User: The target is the SSB domain of Helicobacter pylori single-stranded DNA-binding protein. Where does this 84-residue helical minibinder sit on it?

Target: MFNKVIMVGRLTRNVELKYLPSGSAAATIGLATSRRFKKQDGTLGEEVCFIDARLFGRTAEIANQYLSKGSSVLIEGRLTYESWMDQTGKKNSRHTITADSLQFMD

Starting binder: GRFEEFFALLRELERLTDDPVLARLIRAQSRVASRFRRELRRRVGGRSVEDLSPEDRRLYEFISQQLDNAMGFWGRMLEELKAQ

A model of the two together, with the target as the first chain:
């Protein structure tokens, strides 16, 4: 099996940092990435993708220290399916990126 | 040094790509690397890592890790472009 995500995007909000029971840092960043394309009618289109990324350990601490809303990054990692039961007993799910590495792009 | 190797890698990538989006990313990476090299020269200079303050040592380690990540990623990208 093979699962790889590579994305350049901008942070949509400031970094959310927390610490796991182990004492290790965990952070969540919201990312937006877009592409422009020509539609069949000749006009310009734009697709925007929003996704959260999970960072751990030193990468999480560095992100919290140096990144803010609007920062540009390159993320390399994998696509992760998250699910949980909410307070009403309903199943919820989303996809996130679990980052293996992060590079500053600005 | 390592920065000079990285800049040479980015120049080769820019030479081989026709994709204007990829070219912009390569140039962005070059600007970031230049800024990191300048900051390292200012904060560390020619001093040995053992002589750095804890803050300057953390910066050195951060920049080193960023360069490692970038060389790894862009090195793999260069191999892909050469294989085409």
């Amino acid at each position: 099996m093979f699962n790889k995500v590579i994305m350049v995007g901008r942070l949509t909000r400031n970094v959310e940092l927390k610490y796991l029971p182990s004492g290790s840092a965990a952070a969540t960043i919201g990312l937006a990435t877009s592409r422009r394309f020509k539609k069949q009618d000749g006009t310009l289109g734009e697709e925007v993708c929003f996704i959260d990324a999970r960072l751990f350990g030193r990468t999480a601490e560095i992100a919290n220290q140096y990144l803010s809303k609007g920062s540009s990054v390159l993320i390399e990692g994998r696509l992760t399916y998250e699910s949980w039961m909410d307070q009403t007993g309903k199943k919820n799910s989303r996809h996130t990126i679990t980052a293996d590495s992060l590079q500053f792009m600005d | 040094g390592r920065f000079e190797e990285f800049f040479a890698l980015l120049r080769e990538l820019e030479r081989l790509t026709d994709d204007p989006v990829l070219a912009r990313l390569i140039r962005a990476q070059s600007r970031v690397a230049s800024r990191f090299r300048r900051e390292l020269r200012r904060r560390v200079g020619g001093r040995s890592v053992e002589d750095l303050s804890p803050e300057d040592r953390r910066l050195y380690e951060f920049i080193s890790q960023q360069l490692d990540n970038a060389m790894g990623f862009w090195g793999r990208m260069l191999e892909e472009l050469k294989a085409q």

Model: It covers a strand surface that includes target Ile6, Val8, Leu74, Glu76 and Ser101 through Phe104, the tail residues Met105 and Asp106, and a helix bearing Arg58, Thr59, Ile62, Gln65 and Tyr66. All structures here are predicted, and the outcomes are computed from their interfaces rather than measured.

User: What does A70G do to the binder?

Model: Ala70, on helix 3, only grazes target Gln103. The variant ranks slightly higher and becomes the working design. The Gly70 backbone hydrogen-bonds to that glutamine, perhaps because losing the methyl group allows a closer approach.

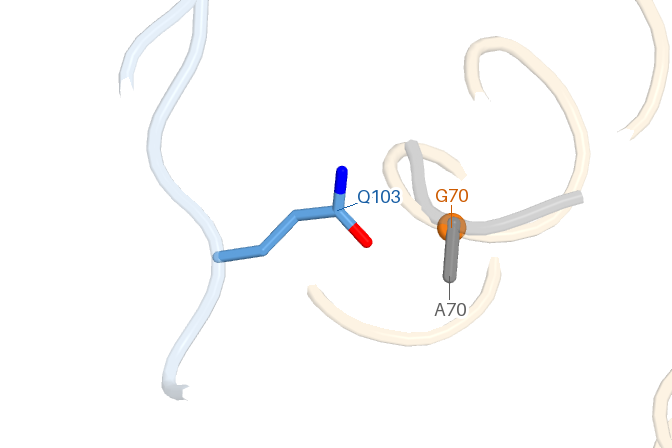
A70G is shown beside target Gln103, with the old side chain gray, the new one orange and the target blue. In every panel, a dashed line is a polar contact in that particular model; the text goes by what most predictions agree on, which may be fewer bonds.

User: What about L59V/Q65L/R76Y?

Model: On helix 3, Leu59 brushes target Tyr66, Gln65 brushes target Arg58, Thr59 and Ile62, and Arg76 forms a salt bridge with target Glu76. This combination ranks lower. Leu65 packs against target Ile62, but Tyr76 finds no steady partner. The lost salt bridge may contribute, though no mutation is isolated.

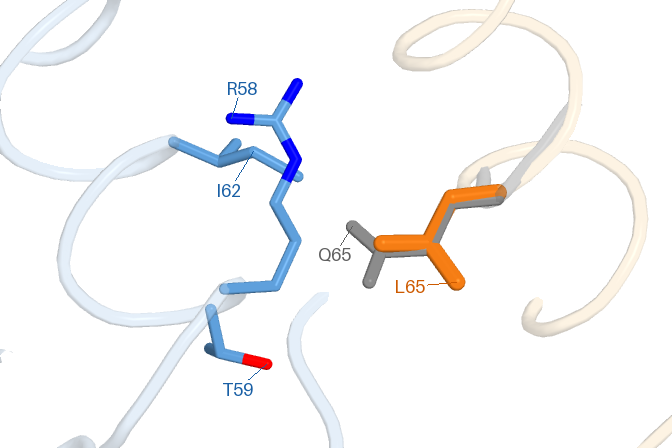
Q65L is shown with target Arg58, Thr59 and Ile62.

User: How does Q29R/E61D/W74Y fare?

Model: Gln29, on helix 2, rests against target Met105. On helix 3, Glu61 grazes target Arg58, and Trp74 grazes target Leu74 and Gln103. The set is predicted to be strongly deleterious. Arg29 and Tyr74 both hydrogen-bond to target Gln103, but binder Leu25, Gln66 and Asn69 lose packing, which the new bonds apparently cannot offset.

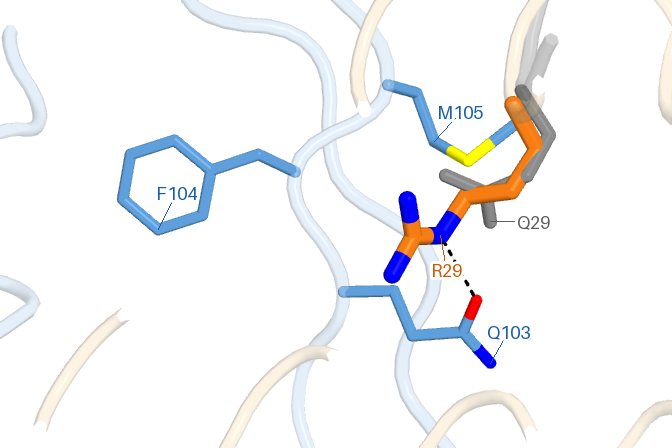
Q29R appears with target Gln103, Phe104 and Met105.

User: And Q29V/F62L/R76K?

Model: Gln29 meets target Met105, Arg76 pairs with target Glu76, and Phe62, on helix 3, nestles among target Ile62, Tyr66 and Phe104. The variant ranks far lower. Val29 keeps its packing, but Leu62 loses target Ile62 and Lys76 hardly reaches the glutamate. Binder Leu25 and Val32 also shed contacts, suggesting a poorer fit along both helices.

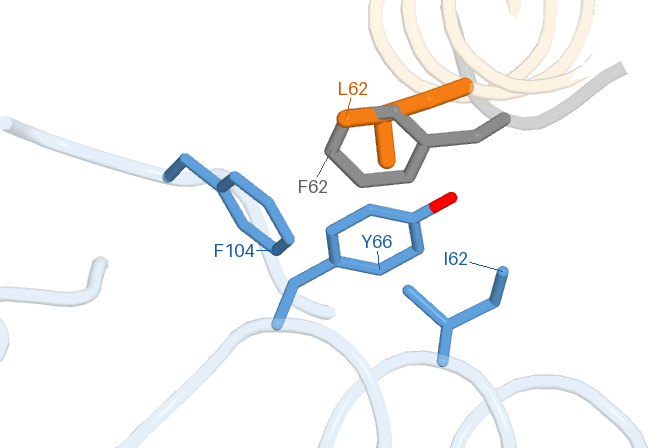
F62L is drawn with target Ile62, Tyr66 and Phe104.

User: What happens with F62L/G70I/R76G?

Model: Phe62 occupies that same hydrophobic patch, Gly70 bonds to target Gln103, and Arg76 supplies the salt bridge. Together the mutations are predicted to be deleterious. Leu62 retains the patch contacts here, Ile70 trades the hydrogen bond for packing, and Gly76 loses the bridge. Glycine might also loosen the helix, but these effects cannot be separated.

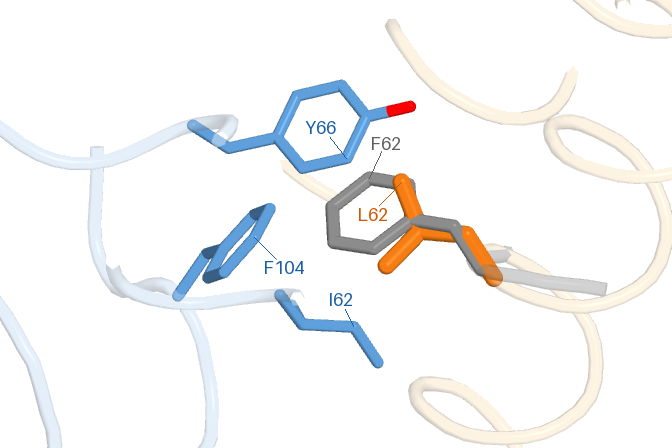
Target Ile62, Tyr66 and Phe104 are shown around F62L.

User: Does E55D matter?

Model: Glu55, on helix 3, has no lasting target contact. The mutation is predicted to be neutral and is not kept. Asp55 has no partner either. Binder Gly70 loses its hydrogen bond while other contacts form, so that bond may be dispensable.

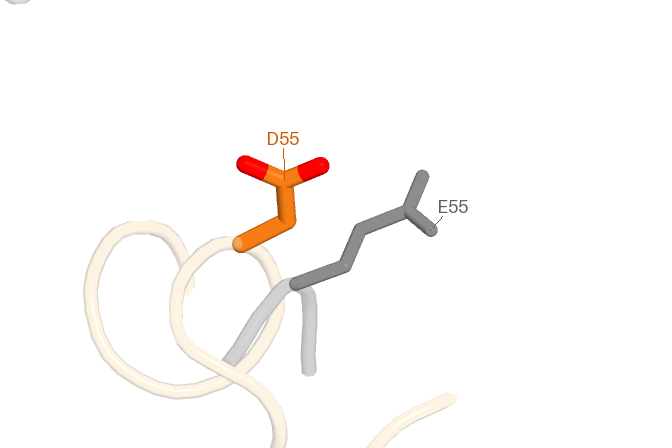
E55D is shown with no target residue close enough to draw.

User: What does L25W do?

Model: Leu25, on helix 2, lies against target Val8 and Met105. Tryptophan ranks lower. It keeps those partners, but binder Asn69 loses packing on target Gln103, and binder Arg24 comes near the like-charged target Arg36. The bulky ring probably shifts how the binder sits.

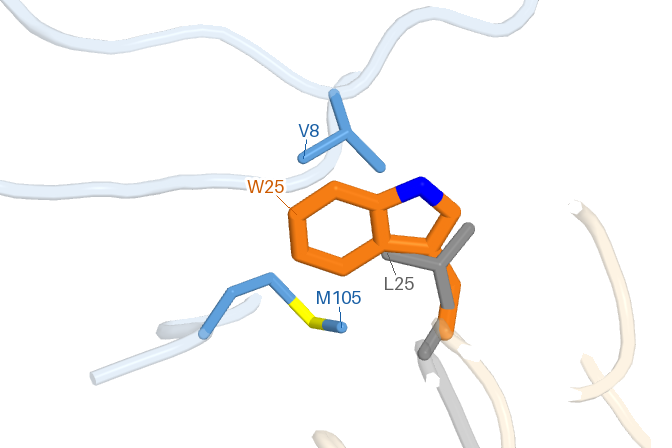
L25W appears beside target Val8 and Met105.

User: And V32D?

Model: Val32, on helix 2, packs against target Phe104, Met105 and Asp106. The variant ranks far lower, and no reliable bound arrangement is predicted. A likely reason is that a carboxylate is costly to bury against hydrophobic residues and would repel target Asp106.

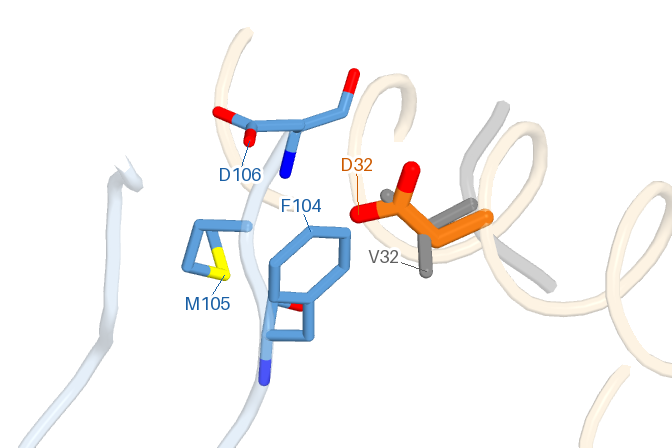
V32D is shown with target Phe104, Met105 and Asp106.

User: What about V32Y/G72D/A83R?

Model: Val32 has those same partners, while Gly72 and Ala83, on helix 3, have no steady ones. This set is predicted to be strongly deleterious. Tyr32 keeps the packing, but Asp72 sits near target Glu76, and binder Arg35 loses its hydrogen bond to the backbone of target Asp106. Charge repulsion and tyrosine's bulk could both contribute.

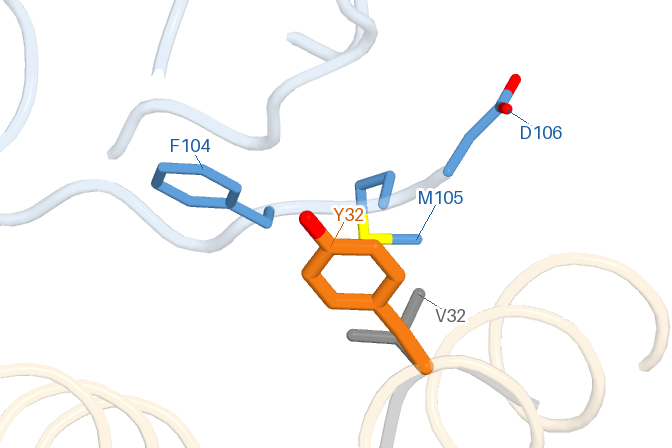
V32Y is drawn against target Phe104, Met105 and Asp106.

User: How does Q29E/S34D/G70A compare?

Model: Gln29 touches target Met105, Ser34 on helix 2 has no stable contact, and Gly70 bonds to target Gln103. The variant ranks far lower, and its placement on the target is uncertain. Restoring alanine undoes only a slight gain, so the added acids are plausible culprits, perhaps repelled by the target's acidic end.

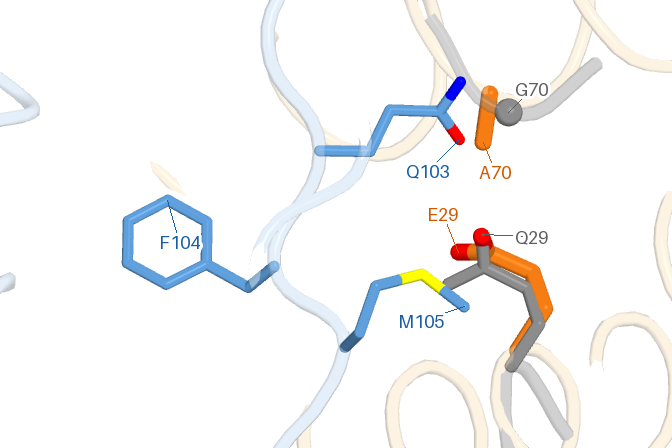
Q29E and G70A appear with target Gln103, Phe104 and Met105.

User: What comes of R58W/N69V/F73L?

Model: On binder helix 3, Arg58 has no steady partner, and Phe73 covers target Ile6 and Leu74. Asn69 packs against target Ser101 and Gln103 and hydrogen-bonds to the target Leu102 backbone. The combination ranks far lower. Trp58 gains packing on the target helix, but Val69 cannot make the side-chain hydrogen bond, and Leu73 exchanges target Ile6 for Glu76. Those losses probably outweigh the gain.

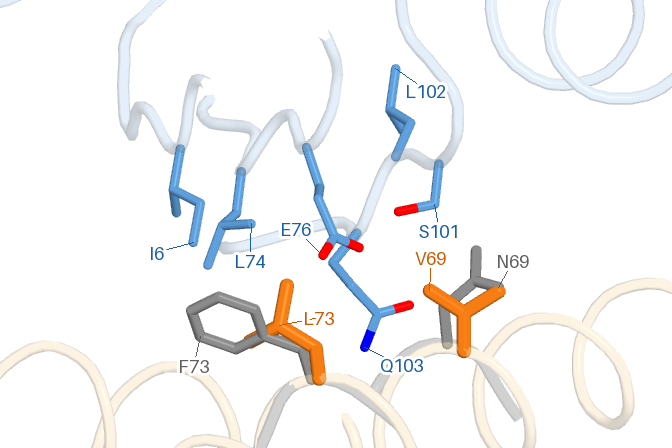
F73L and N69V are shown with target Ile6, Leu74, Glu76 and Ser101 through Gln103.

User: And E5R/F62M/W74F?

Model: Glu5, on helix 1, makes no lasting contact, Phe62 sits among target Ile62, Tyr66 and Phe104, and Trp74 skims target Leu74 and Gln103. The variant is predicted to be beneficial, and all three mutations join A70G in the working design. Arg5 remains unengaged, Met62 keeps the patch, and Phe74 settles onto target Leu74. Binder Gln29 and Gln66 gain hydrogen bonds to target Gln103. A flexible methionine and a smaller ring may seat the helix better, though neither is tested alone.

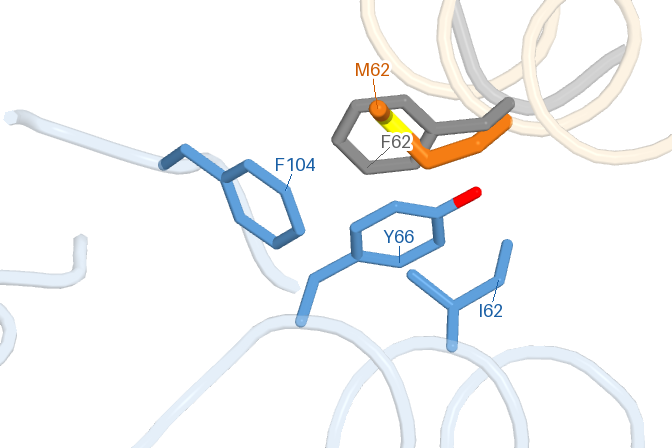
F62M appears among target Ile62, Tyr66 and Phe104.

User: What does L25F/R35N/N69M do?

Model: Leu25 contacts target Val8 and Met105, while Arg35, on helix 2, and Asn69 bond to the target backbone at Asp106 and Leu102, respectively. This variant ranks lower. Phe25 keeps its partners and Met69 lies against target Ser101 and Gln103, but both bonds vanish, as do those of binder Gln29. Packing seems a poor substitute for these polar anchors.

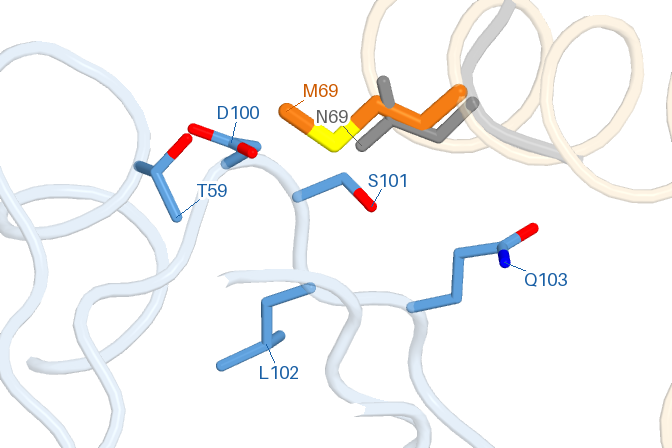
N69M is shown with target Thr59 and Asp100 through Gln103.

User: How about E4D/Q29R/M62F?

Model: Glu4, on helix 1, lacks a steady partner, and Met62 fills the hydrophobic patch. Gln29 now bonds to target Gln103 and the Phe104 backbone, and touches Met105. The set is predicted to be strongly deleterious. Arg29 loses the backbone bond, and Phe62 misses target Tyr66. Both Arg29 variants rank far lower, so its broad guanidinium group may fit badly, although each carries other mutations.

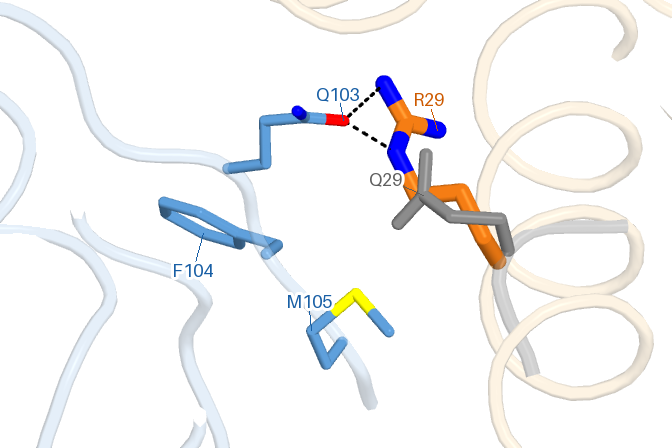
Target Gln103, Phe104 and Met105 are drawn beside Q29R.

User: What is the effect of R41E?

Model: Arg41, on helix 2, has no persistent target contact. The variant ranks about the same, leaving the working design unchanged. Glu41 is also unengaged, which probably explains why the charge reversal is tolerated.

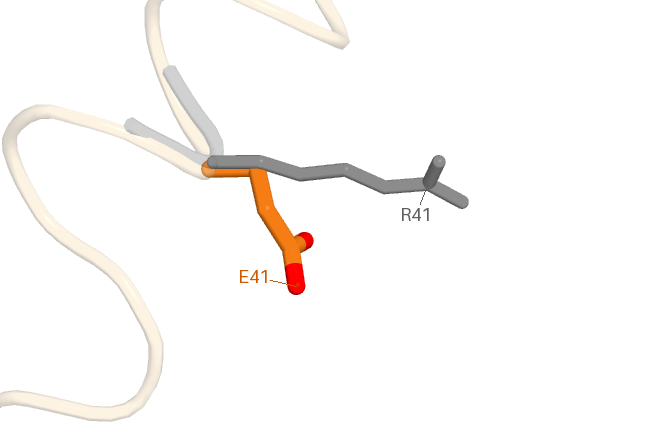
R41E appears with no target residue near enough to draw.

User: And E50A?

Model: Glu50 sits in a binder loop without a steady target partner. The mutation is predicted to be neutral and is not carried forward. Ala50 gains no contact, and binder Gln29 loses its packing on target Met105 at no evident cost.

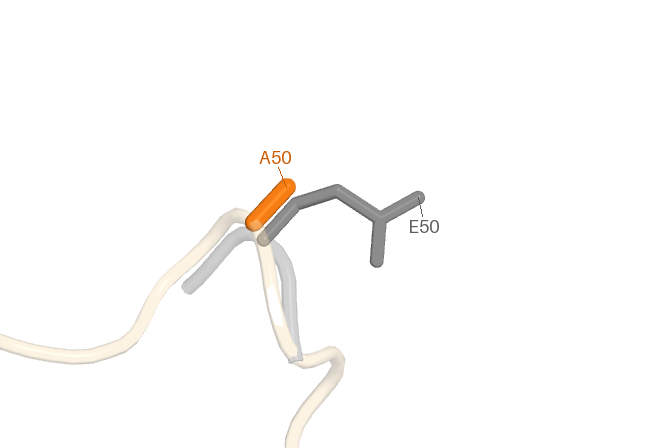
E50A is shown without target residues, as none is close enough.

User: What happens with L25I/Q29K/R58D?

Model: Leu25 packs against target Val8 and Met105, and Gln29 engages target Gln103 through Met105. Binder Arg58 lightly touches target Arg58, Gln65 and Tyr66. The variant ranks slightly higher and becomes the working design. Ile25 keeps only target Val8, while Lys29 preserves glutamine's contacts, including the backbone bond that arginine lacks. Asp58 may relieve repulsion from target Arg58, but several contacts disappear elsewhere, and the contacts alone do not explain the gain.

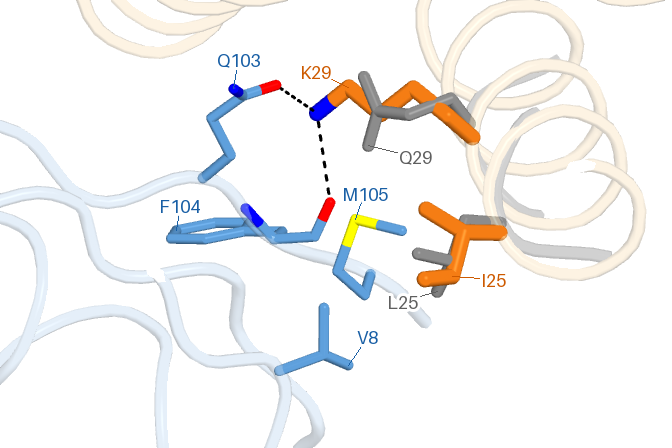
Q29K and L25I are drawn with target Val8, Gln103, Phe104 and Met105.

User: How does R35N/M62Y/F74L fare?

Model: Arg35 bonds to the target Asp106 backbone, Met62 rests on target Tyr66 and Phe104, and Phe74 now just brushes target Leu74 and Gln103. The variant ranks far lower, with no trustworthy model of the complex. Asparagine may be too short for that bond, and tyrosine's hydroxyl may suit the patch poorly, but both ideas are tentative.

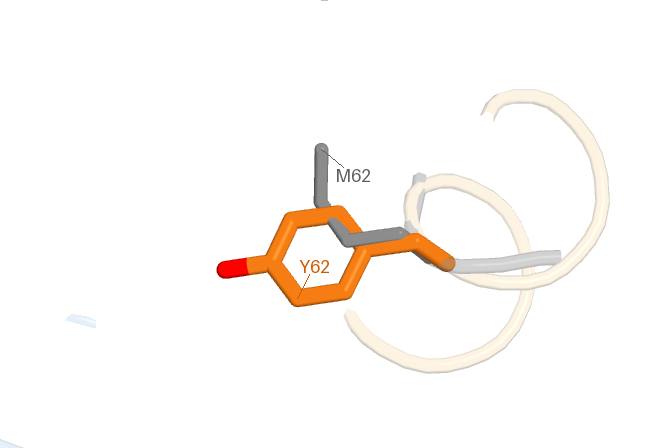
M62Y is shown with the old binder laid onto the new pose and no target residue close enough to draw.

User: What about D58Y/M62W/F74S?

Model: Asp58 grazes target Gln65 and Tyr66, Met62 occupies the patch, and Phe74 skims target Leu74 and Gln103. These mutations are predicted to be strongly deleterious, and the binder cannot be placed with confidence. Tryptophan might crowd the patch while serine removes hydrophobic surface, but there are no dependable contacts to check this against.

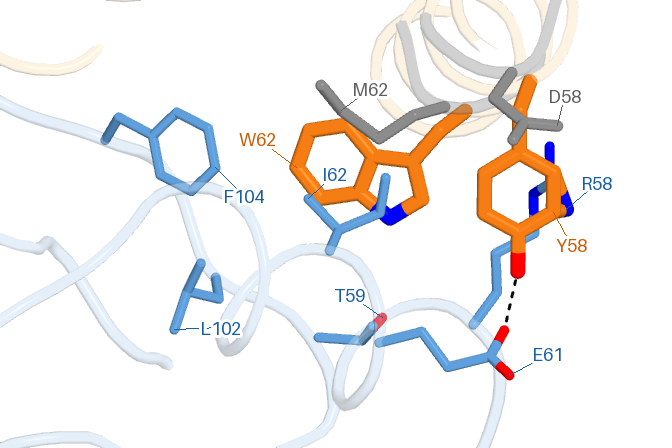
M62W and D58Y appear near target Arg58, Thr59, Glu61, Ile62, Leu102 and Phe104, with the old binder laid onto the new pose.

User: Which design ranks highest overall?

Model: The working design carrying E5R/L25I/Q29K/R58D/F62M/A70G/W74F. It ranks far higher than the start, and its interface is predicted with confidence.

Its sequence is: GRFERFFALLRELERLTDDPVLARIIRAKSRVASRFRRELRRRVGGRSVEDLSPEDRDLYEMISQQLDNGMGFFGRMLEELKAQ

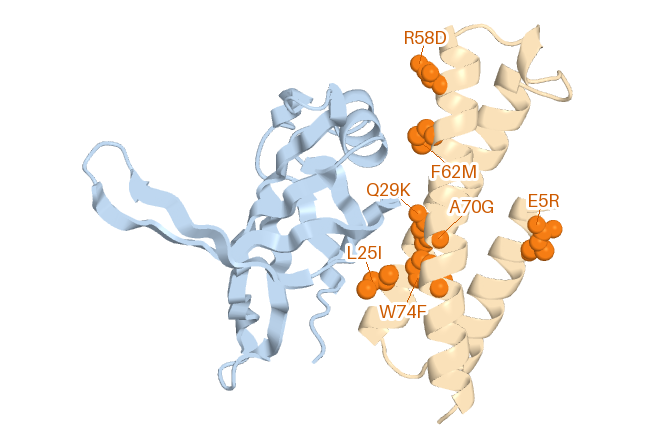
The whole final complex shows the target in pale blue, the binder in pale orange and the side chains that differ from the start as orange spheres.

User: So what does this target want from a binder?

Model: The predictions favor two helices that hydrogen-bond to the backbone of the target's terminal strand and tail. Binder Lys29 bonds to target Phe104, Gln66 to target Leu102 and Phe104, Asn69 to target Leu102, and Arg35 to target Asp106. Glutamine can also serve at binder position 29, and glycine is slightly preferred to alanine at 70.

Around those bonds, they favor hydrophobic side chains of fitting size: Ile25 on target Val8, Val32 on the target tail, Phe36 on target Phe104, Met62 on target Tyr66 and Phe104, and Phe73 on target Ile6 and Leu74. Salt bridges join binder Glu61 to target Arg58 and binder Arg76 to target Glu76.

The clearest things to avoid in the binder are aspartate at 32 and tryptophan at 25, each predicted to be deleterious alone. Evidence from combined mutations is less certain, but argues against arginine at 29, an acid at 72, leucine, tyrosine or tryptophan at 62, and giving up Arg35, Asn69, Phe73 or Arg76.